A phenylalanine near the target's N terminus stands out in this site, with side chains from two binder helices gathered around it. The target is a DUF6455 domain-containing protein from Paracoccaceae, possibly a single domain of it, and the binder is a 94-residue minibinder. All structures and binding effects here are computed predictions, not experimental results.

Target sequence: MGIFDKFGRRASVMGKMAETVGVDFAEQVARNPAMASTYREAVMRCVHCTHDGACKSWMAKHPQAAHAPDYCRNKDLLERLAGE

Starting binder: DKKKIFKSIKKAIKRIKESIKEFEKKVKDEELKEIVEEFEEKYKELQRISEEAEKYEDKDKEKARKLLKKVLNLIQILDIVLITLKKRFFYFLN

Here is the predicted structure of the unmutated complex.
């Protein structure tokens, strides 16, 4: 699996989690270029996450949710963006 | 403002191309050829999708918006990979 596929898959998972809690991360970056570094850090947290199986299963059961799972390394970021 | 977004995208595409060239100069190892080829493939994909998004901006705004989201995501992935590889190979520069 190539390095681009690895990062791309994790960015997709992170994007789905954001969508689940009401955050359109791509739109956040489009409106505010300063969010680019925040987006990249969020992807890297997801790349280093060991809960990707649990995360995908959880999202399959929760098309929408008020809170990300407690194990999500982006929970605080995503919930902060959702409240804005 | 769609003009501002496409201008920013074109600037990002140019910056990415320059970064790929810089990386290629600093890494002379044949073993990294596959990574460089992957960069070039993704760069071509970025150009193609960006041109398609711009083509549909006045014809089908929803299609253009979806393509634009793909472009912005791909730009970030390319940047992440470039930053990661620079950190890994920065040893030879120091």
């Amino acid at each position: 699996m190539g390095i681009f596929d690895k990062f791309g898959r994790r960015a997709s998972v992170m994007g789905k989690m954001a969508e689940t809690v009401g955050v359109d991360f791509a739109e956040q970056v489009a409106r505010n270029p300063a969010m680019a570094s925040t987006y990249r850090e969020a992807v890297m947290r997801c790349v280093h996450c060991t809960h990707d199986g649990a995360c995908k299963s959880w999202m399959a059961k929760h098309p929408q949710a008020a809170h990300a799972p407690d194990y999500c390394r982006n929970k605080d970021l995503l919930e902060r963006l959702a409240g804005e | 403002d769609k003009k501002k977004i496409f201008k920013s995208i074109k600037k990002a595409i140019k910056r990415i191309k320059e970064s790929i060239k810089e990386f290629e100069k600093k890494v002379k190892d044949e073993e990294l050829k596959e990574i460089v080829e992957e960069f070039e493939e993704k760069y071509k994909e970025l150009q193609r999708i960006s041109e398609e998004a711009e083509k549909y901006e006045d014809k089908d705004k929803e299609k253009a918006r979806k393509l634009l989201k793909k472009v912005l995501n791909l730009i970030q992935i390319l940047d992440i990979v470039l930053i990661t590889l620079k950190k890994r190979f920065f040893y030879f520069l120091n």

That phenylalanine, F4, forms a hydrophobic patch with the target's I3 and F7. The binder's third helix crosses this patch and also reaches target D24, Y39 and R40. Mutations are always in the binder, and each variant is compared with the parent sequence, the best design so far.

With E38R and I80V, predicted affinity is lower. In the parent, E38 lies against target F4, near the like-charged D5, while I80 packs against target F7, R40 and V43. The variant has no reliable modelled pose. Valine may underfill the space, but the charge reversal could also be responsible.

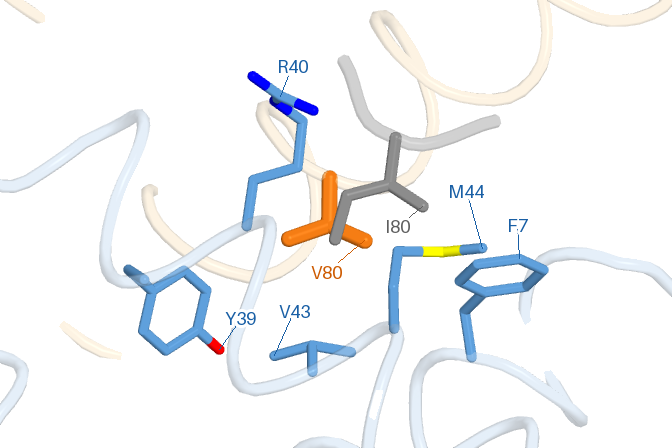
I80V, with the old side chain gray, the new one orange, and target residues including F7, R40 and V43 blue. Only one of the repeated predictions is pictured each time, with dashes for its possible hydrogen bonds; the discussion ignores those that don't recur across predictions.

Combining E38R, K69R and V81P is predicted to diminish binding sharply. The parent's K69 forms a salt bridge with target D24, and its V81 touches target I3, F4 and F7. The new contacts are uncertain, but proline, lacking a backbone NH, plausibly disrupts the third helix.

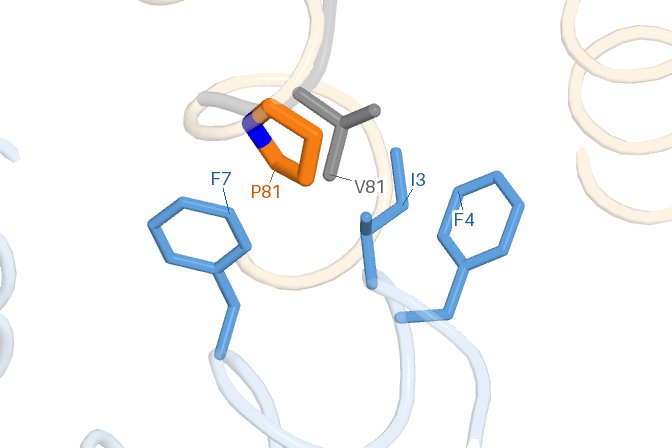
V81P beside target I3, F4 and F7.

E38Q, I83L and T84V leave predicted affinity about the same. Glutamine still meets target F4, and valine, shaped like threonine, still meets target F7. L83 loses contact with target R40, suggesting that this contact is dispensable.

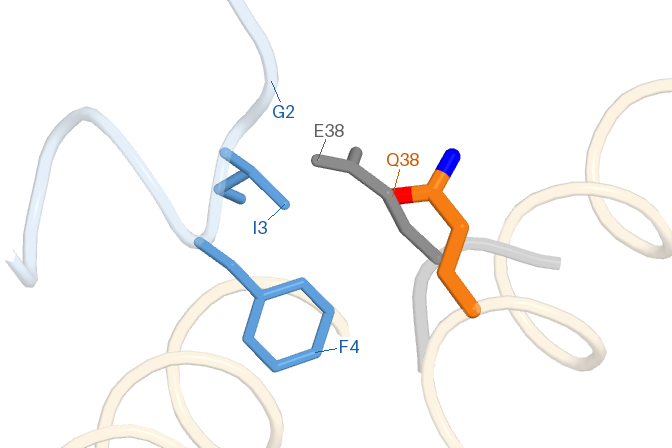
E38Q beside target G2, I3 and F4.

Predicted affinity is far lower for I80W, V81Q and T84Y. All three original side chains touch target F7, and the variant cannot be placed reliably. Tryptophan may crowd the patch, while glutamine brings a polar amide to a greasy surface.

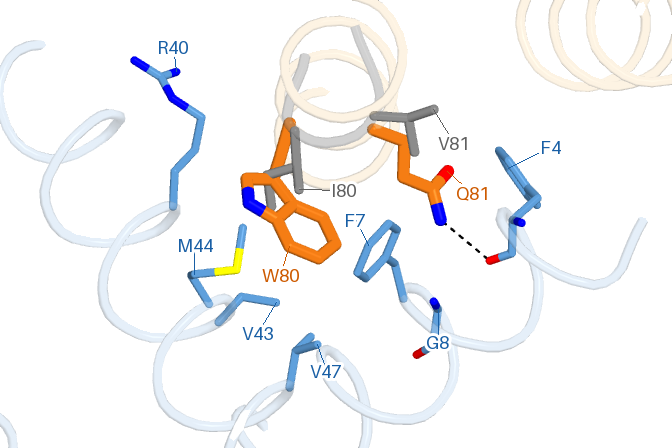
I80W and V81Q near target F4, F7, R40 and V43.

I83D, T84Y and K86R make little difference to predicted affinity. Tyrosine reaches target I3 as well as F7, D83 loses target R40, and position 86 makes no lasting contact either way. The starting design remains the parent.

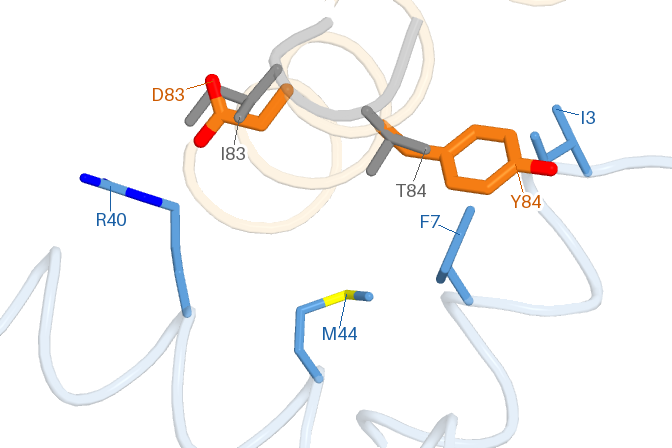
T84Y and I83D near target I3, F7 and R40.

R65Y with T84Y is predicted to boost binding, and both are carried forward. Position 65, previously without a steady partner, now hydrogen-bonds to target E27 and packs against E27 and A30. Y84 again spans target I3 and F7. Binder K69 gains a salt bridge to target E27, while binder D79 loses its bridge to R40 and binder N73 its hydrogen bond to Y39. The rings probably extend the interface at both ends.

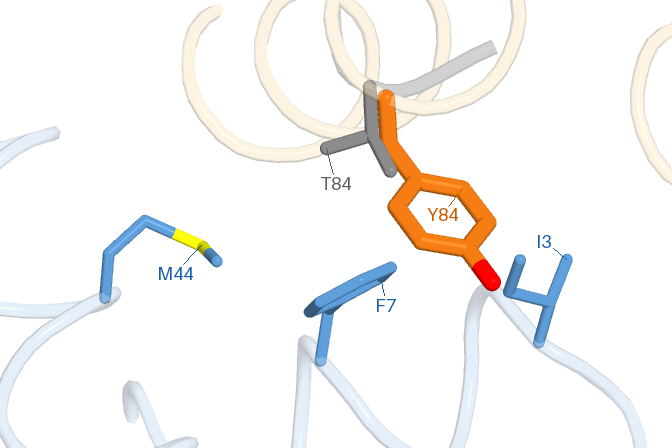
T84Y beside target I3, F7 and M44.

For K42I with Q76F, predicted affinity is much lower. The parent's K42 rests on target F4, and its Q76 touches target A36 and Y39 while hydrogen-bonding to R40. No dependable pose emerges, but phenylalanine cannot make that bond, which may contribute.

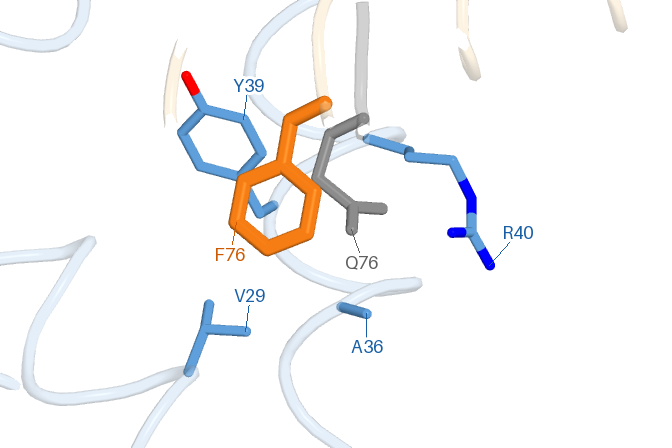
Q76F near target A36, Y39 and R40.

Pairing K42I with D79P is predicted to diminish binding greatly, and leaves the pose unresolved. D79 only grazes target R40, so helix distortion seems likelier than a lost contact there. K42I, shared with the previous variant, may itself disturb packing around target F4.

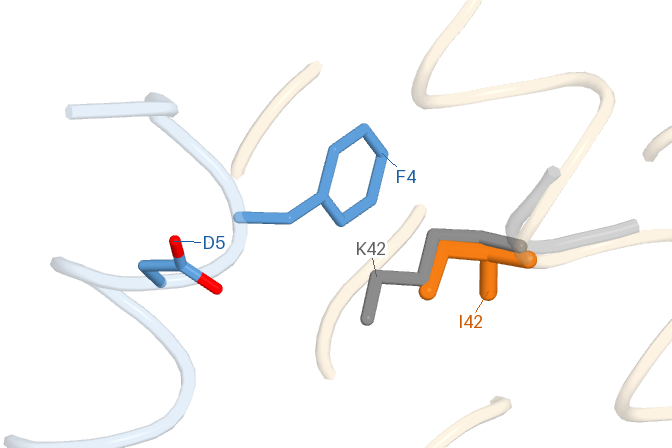
K42I beside target F4 and D5.

I49L leaves predicted affinity essentially unchanged and is not kept. Neither isomer makes steady contact with the target from this second-helix position.

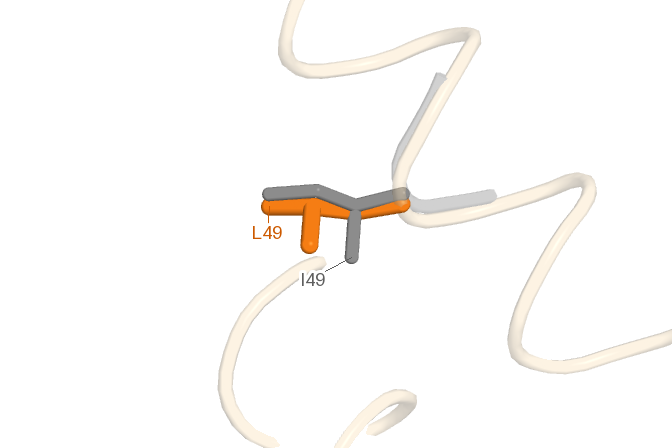
I49L, with no target residue close enough to draw.

With N73I alone, predicted affinity is far higher, and this variant becomes the parent sequence. Asparagine only brushes target A26 and Y39, whereas isoleucine packs against both. A methyl group and an aromatic ring likely suit a hydrocarbon partner better than an amide, which is costly to remove from water.

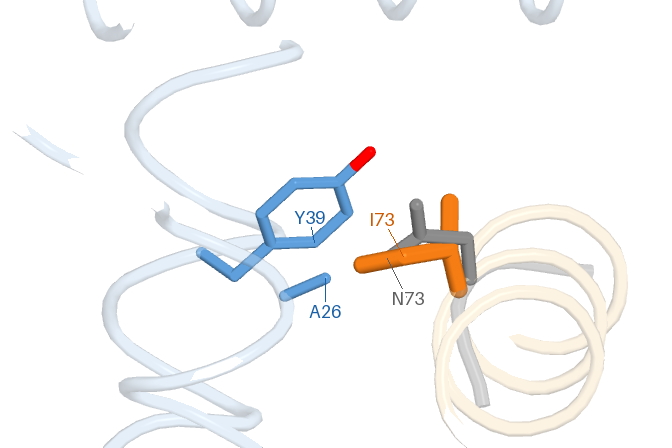
N73I beside target A26 and Y39.

S8R, in the first helix, is predicted to boost binding and is retained. Serine has no stable target contact. Arginine hydrogen-bonds to the backbone of target V29 and A30 and lies against P33, so its length apparently brings donors within reach of backbone carbonyls.

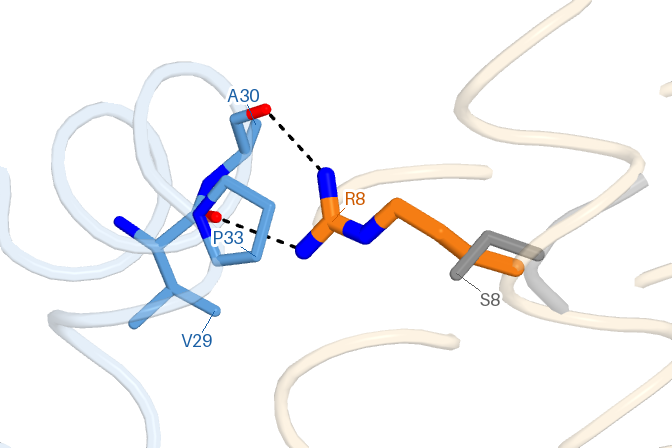
S8R near target V29, A30 and P33.

Predicted affinity is higher with L32A, D58N and K63R, and all three join the parent sequence. None holds a target contact before or after. Binder Q76, I77 and I80 gain packing against target R40, F4 and M44, respectively, but the contacts do not explain how the mutations act.

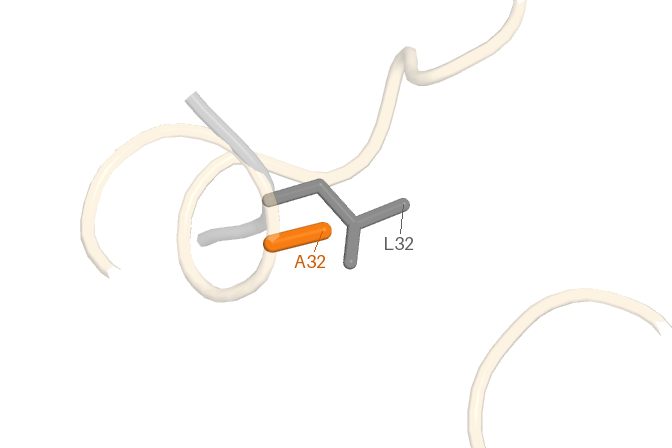
L32A, with no target residue near enough to show.

I35E with F39N has about the same predicted affinity as the parent, which stays. E35 keeps contact with target I3 and adds a hydrogen bond to its backbone, while N39 gives up target F4. The gain and loss may cancel.

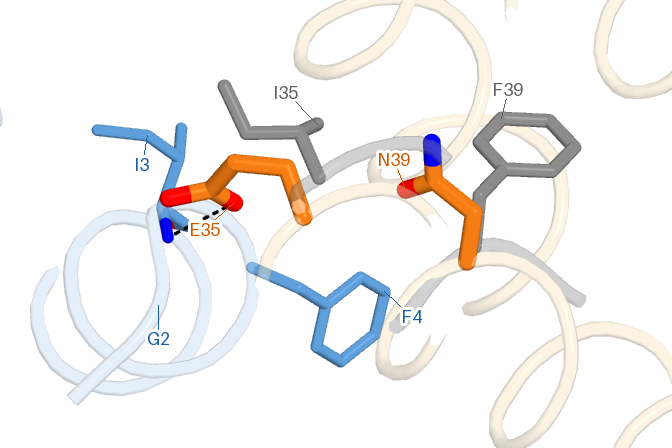
I35E and F39N near target G2, I3 and F4.

Y65K, I80Y and V81G are predicted to diminish binding severely. K65 loses the hydrogen bond to target E27. Y80 keeps target F7 and M44 but loses R40 and V43. Glycine scarcely reaches target F4, where valine covers I3, F4 and F7, and may also loosen the helix. Any of these losses could matter.

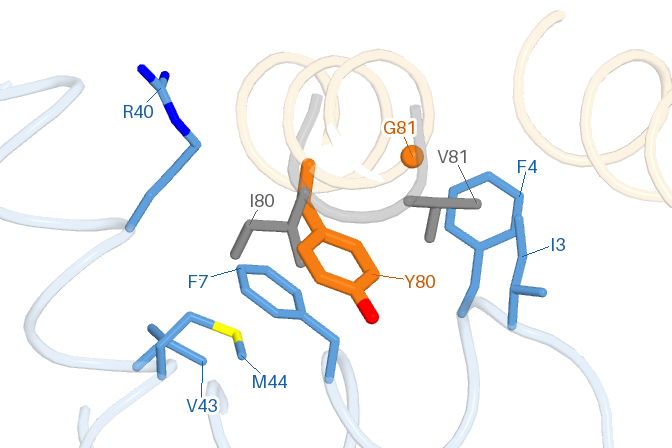
I80Y and V81G near target F4, F7, V43 and M44.

With I35T, K69R and Q76E, predicted affinity is lower. Threonine loses target I3, R69 preserves the salt bridges to target D24 and E27, and E76 turns the hydrogen bond with target R40 into a salt bridge. That charge pair may not repay the lost packing or the cost of desolvating a carboxylate.

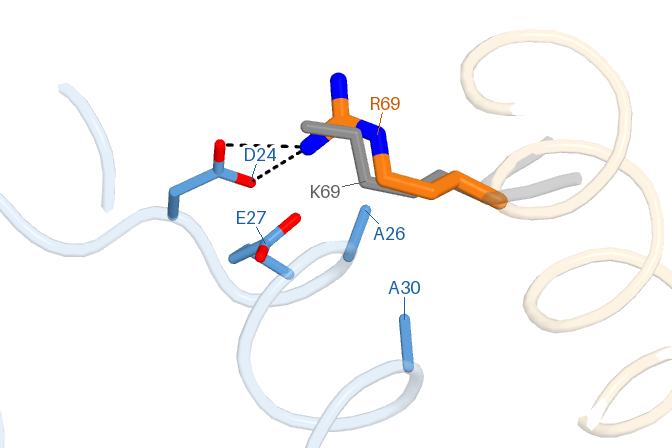
K69R near target D24, A26, E27 and A30.

L78I is predicted to have little effect on binding, and the parent stands. Both isomers pack against target F4, which seems to accept either shape.

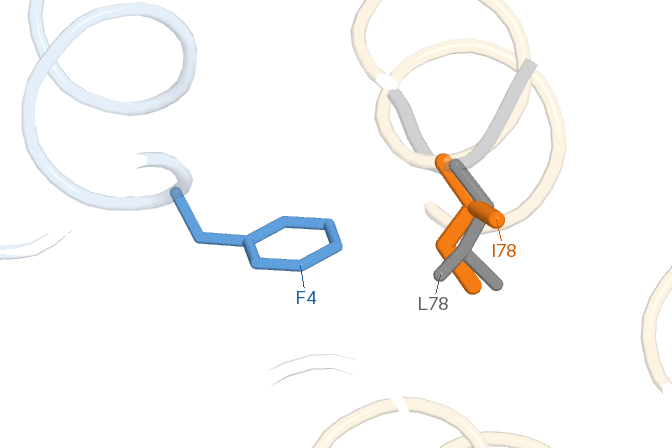
L78I beside target F4.

F39L, I77M and L78I together are predicted to boost binding, giving a new parent sequence. L39 and I78 maintain contact with target F4, while position 77 shifts from F4 to target F7 and A11. Binder I5 also gains target A30. Flexible methionine may fit better, though its effect is not isolated.

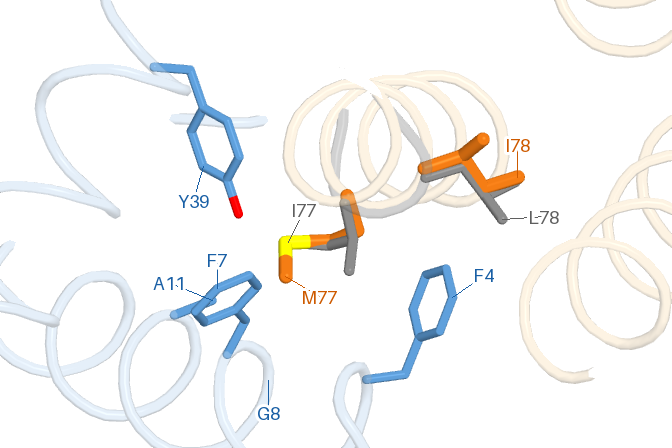
I77M and L78I near target F4, F7 and A11.

Predicted affinity is far lower with E38M, K69Q and L72F. In the parent, E38 now hydrogen-bonds to the backbone of target I3 and F4; methionine keeps only the packing against F4. Q69 loses the salt bridges to target D24 and E27, while F72 touches target A30 as leucine does. The missing polar interactions are the likeliest cause.

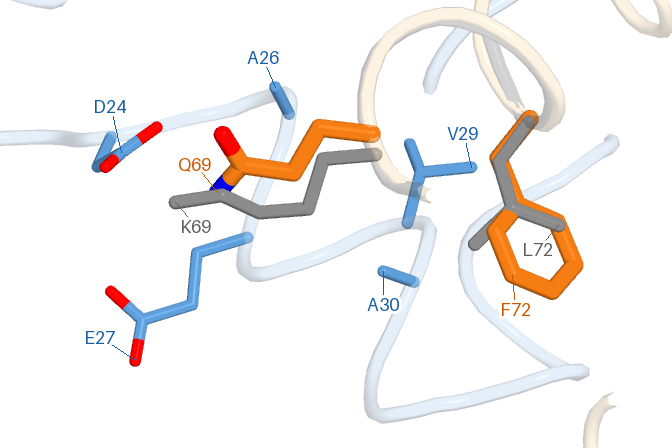
K69Q and L72F near target D24, E27 and A30.

The best design therefore carries S8R, L32A, F39L, D58N, K63R, R65Y, N73I, I77M, L78I and T84Y. Its predicted affinity is far higher than the starting binder's, and its interface is modelled with confidence.

Final binder: DKKKIFKRIKKAIKRIKESIKEFEKKVKDEEAKEIVEELEEKYKELQRISEEAEKYENKDKERAYKLLKKVLILIQMIDIVLIYLKKRFFYFLN

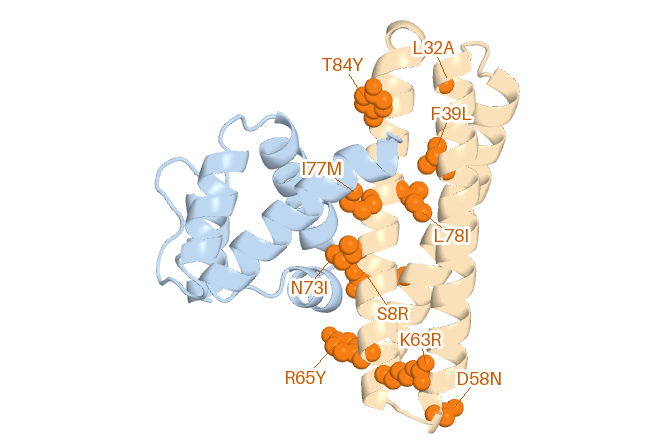
The final complex, with the target pale blue, the binder pale orange, and side chains that differ from the start as orange spheres.

Against this target, the predictions favor a largely hydrophobic third helix. Binder M77, I78, I80, V81 and Y84 cover the target's I3, F4 and F7 patch, supported by I35, L39 and K42 from the second helix. The clearest single gain comes from isoleucine at binder position 73, against target A26 and Y39.

Around this core, the predictions favor well-placed polar groups: arginine at 8 and glutamate at 38 for the target backbone, tyrosine at 65 for target E27, a positive charge at 69 for target D24 and E27, and glutamine at 76 for target R40. They disfavor variants with proline in the third helix, large aromatics at 80, glycine or glutamine at 81, or isoleucine at 42, although each of these warnings rests on mutations made in combination.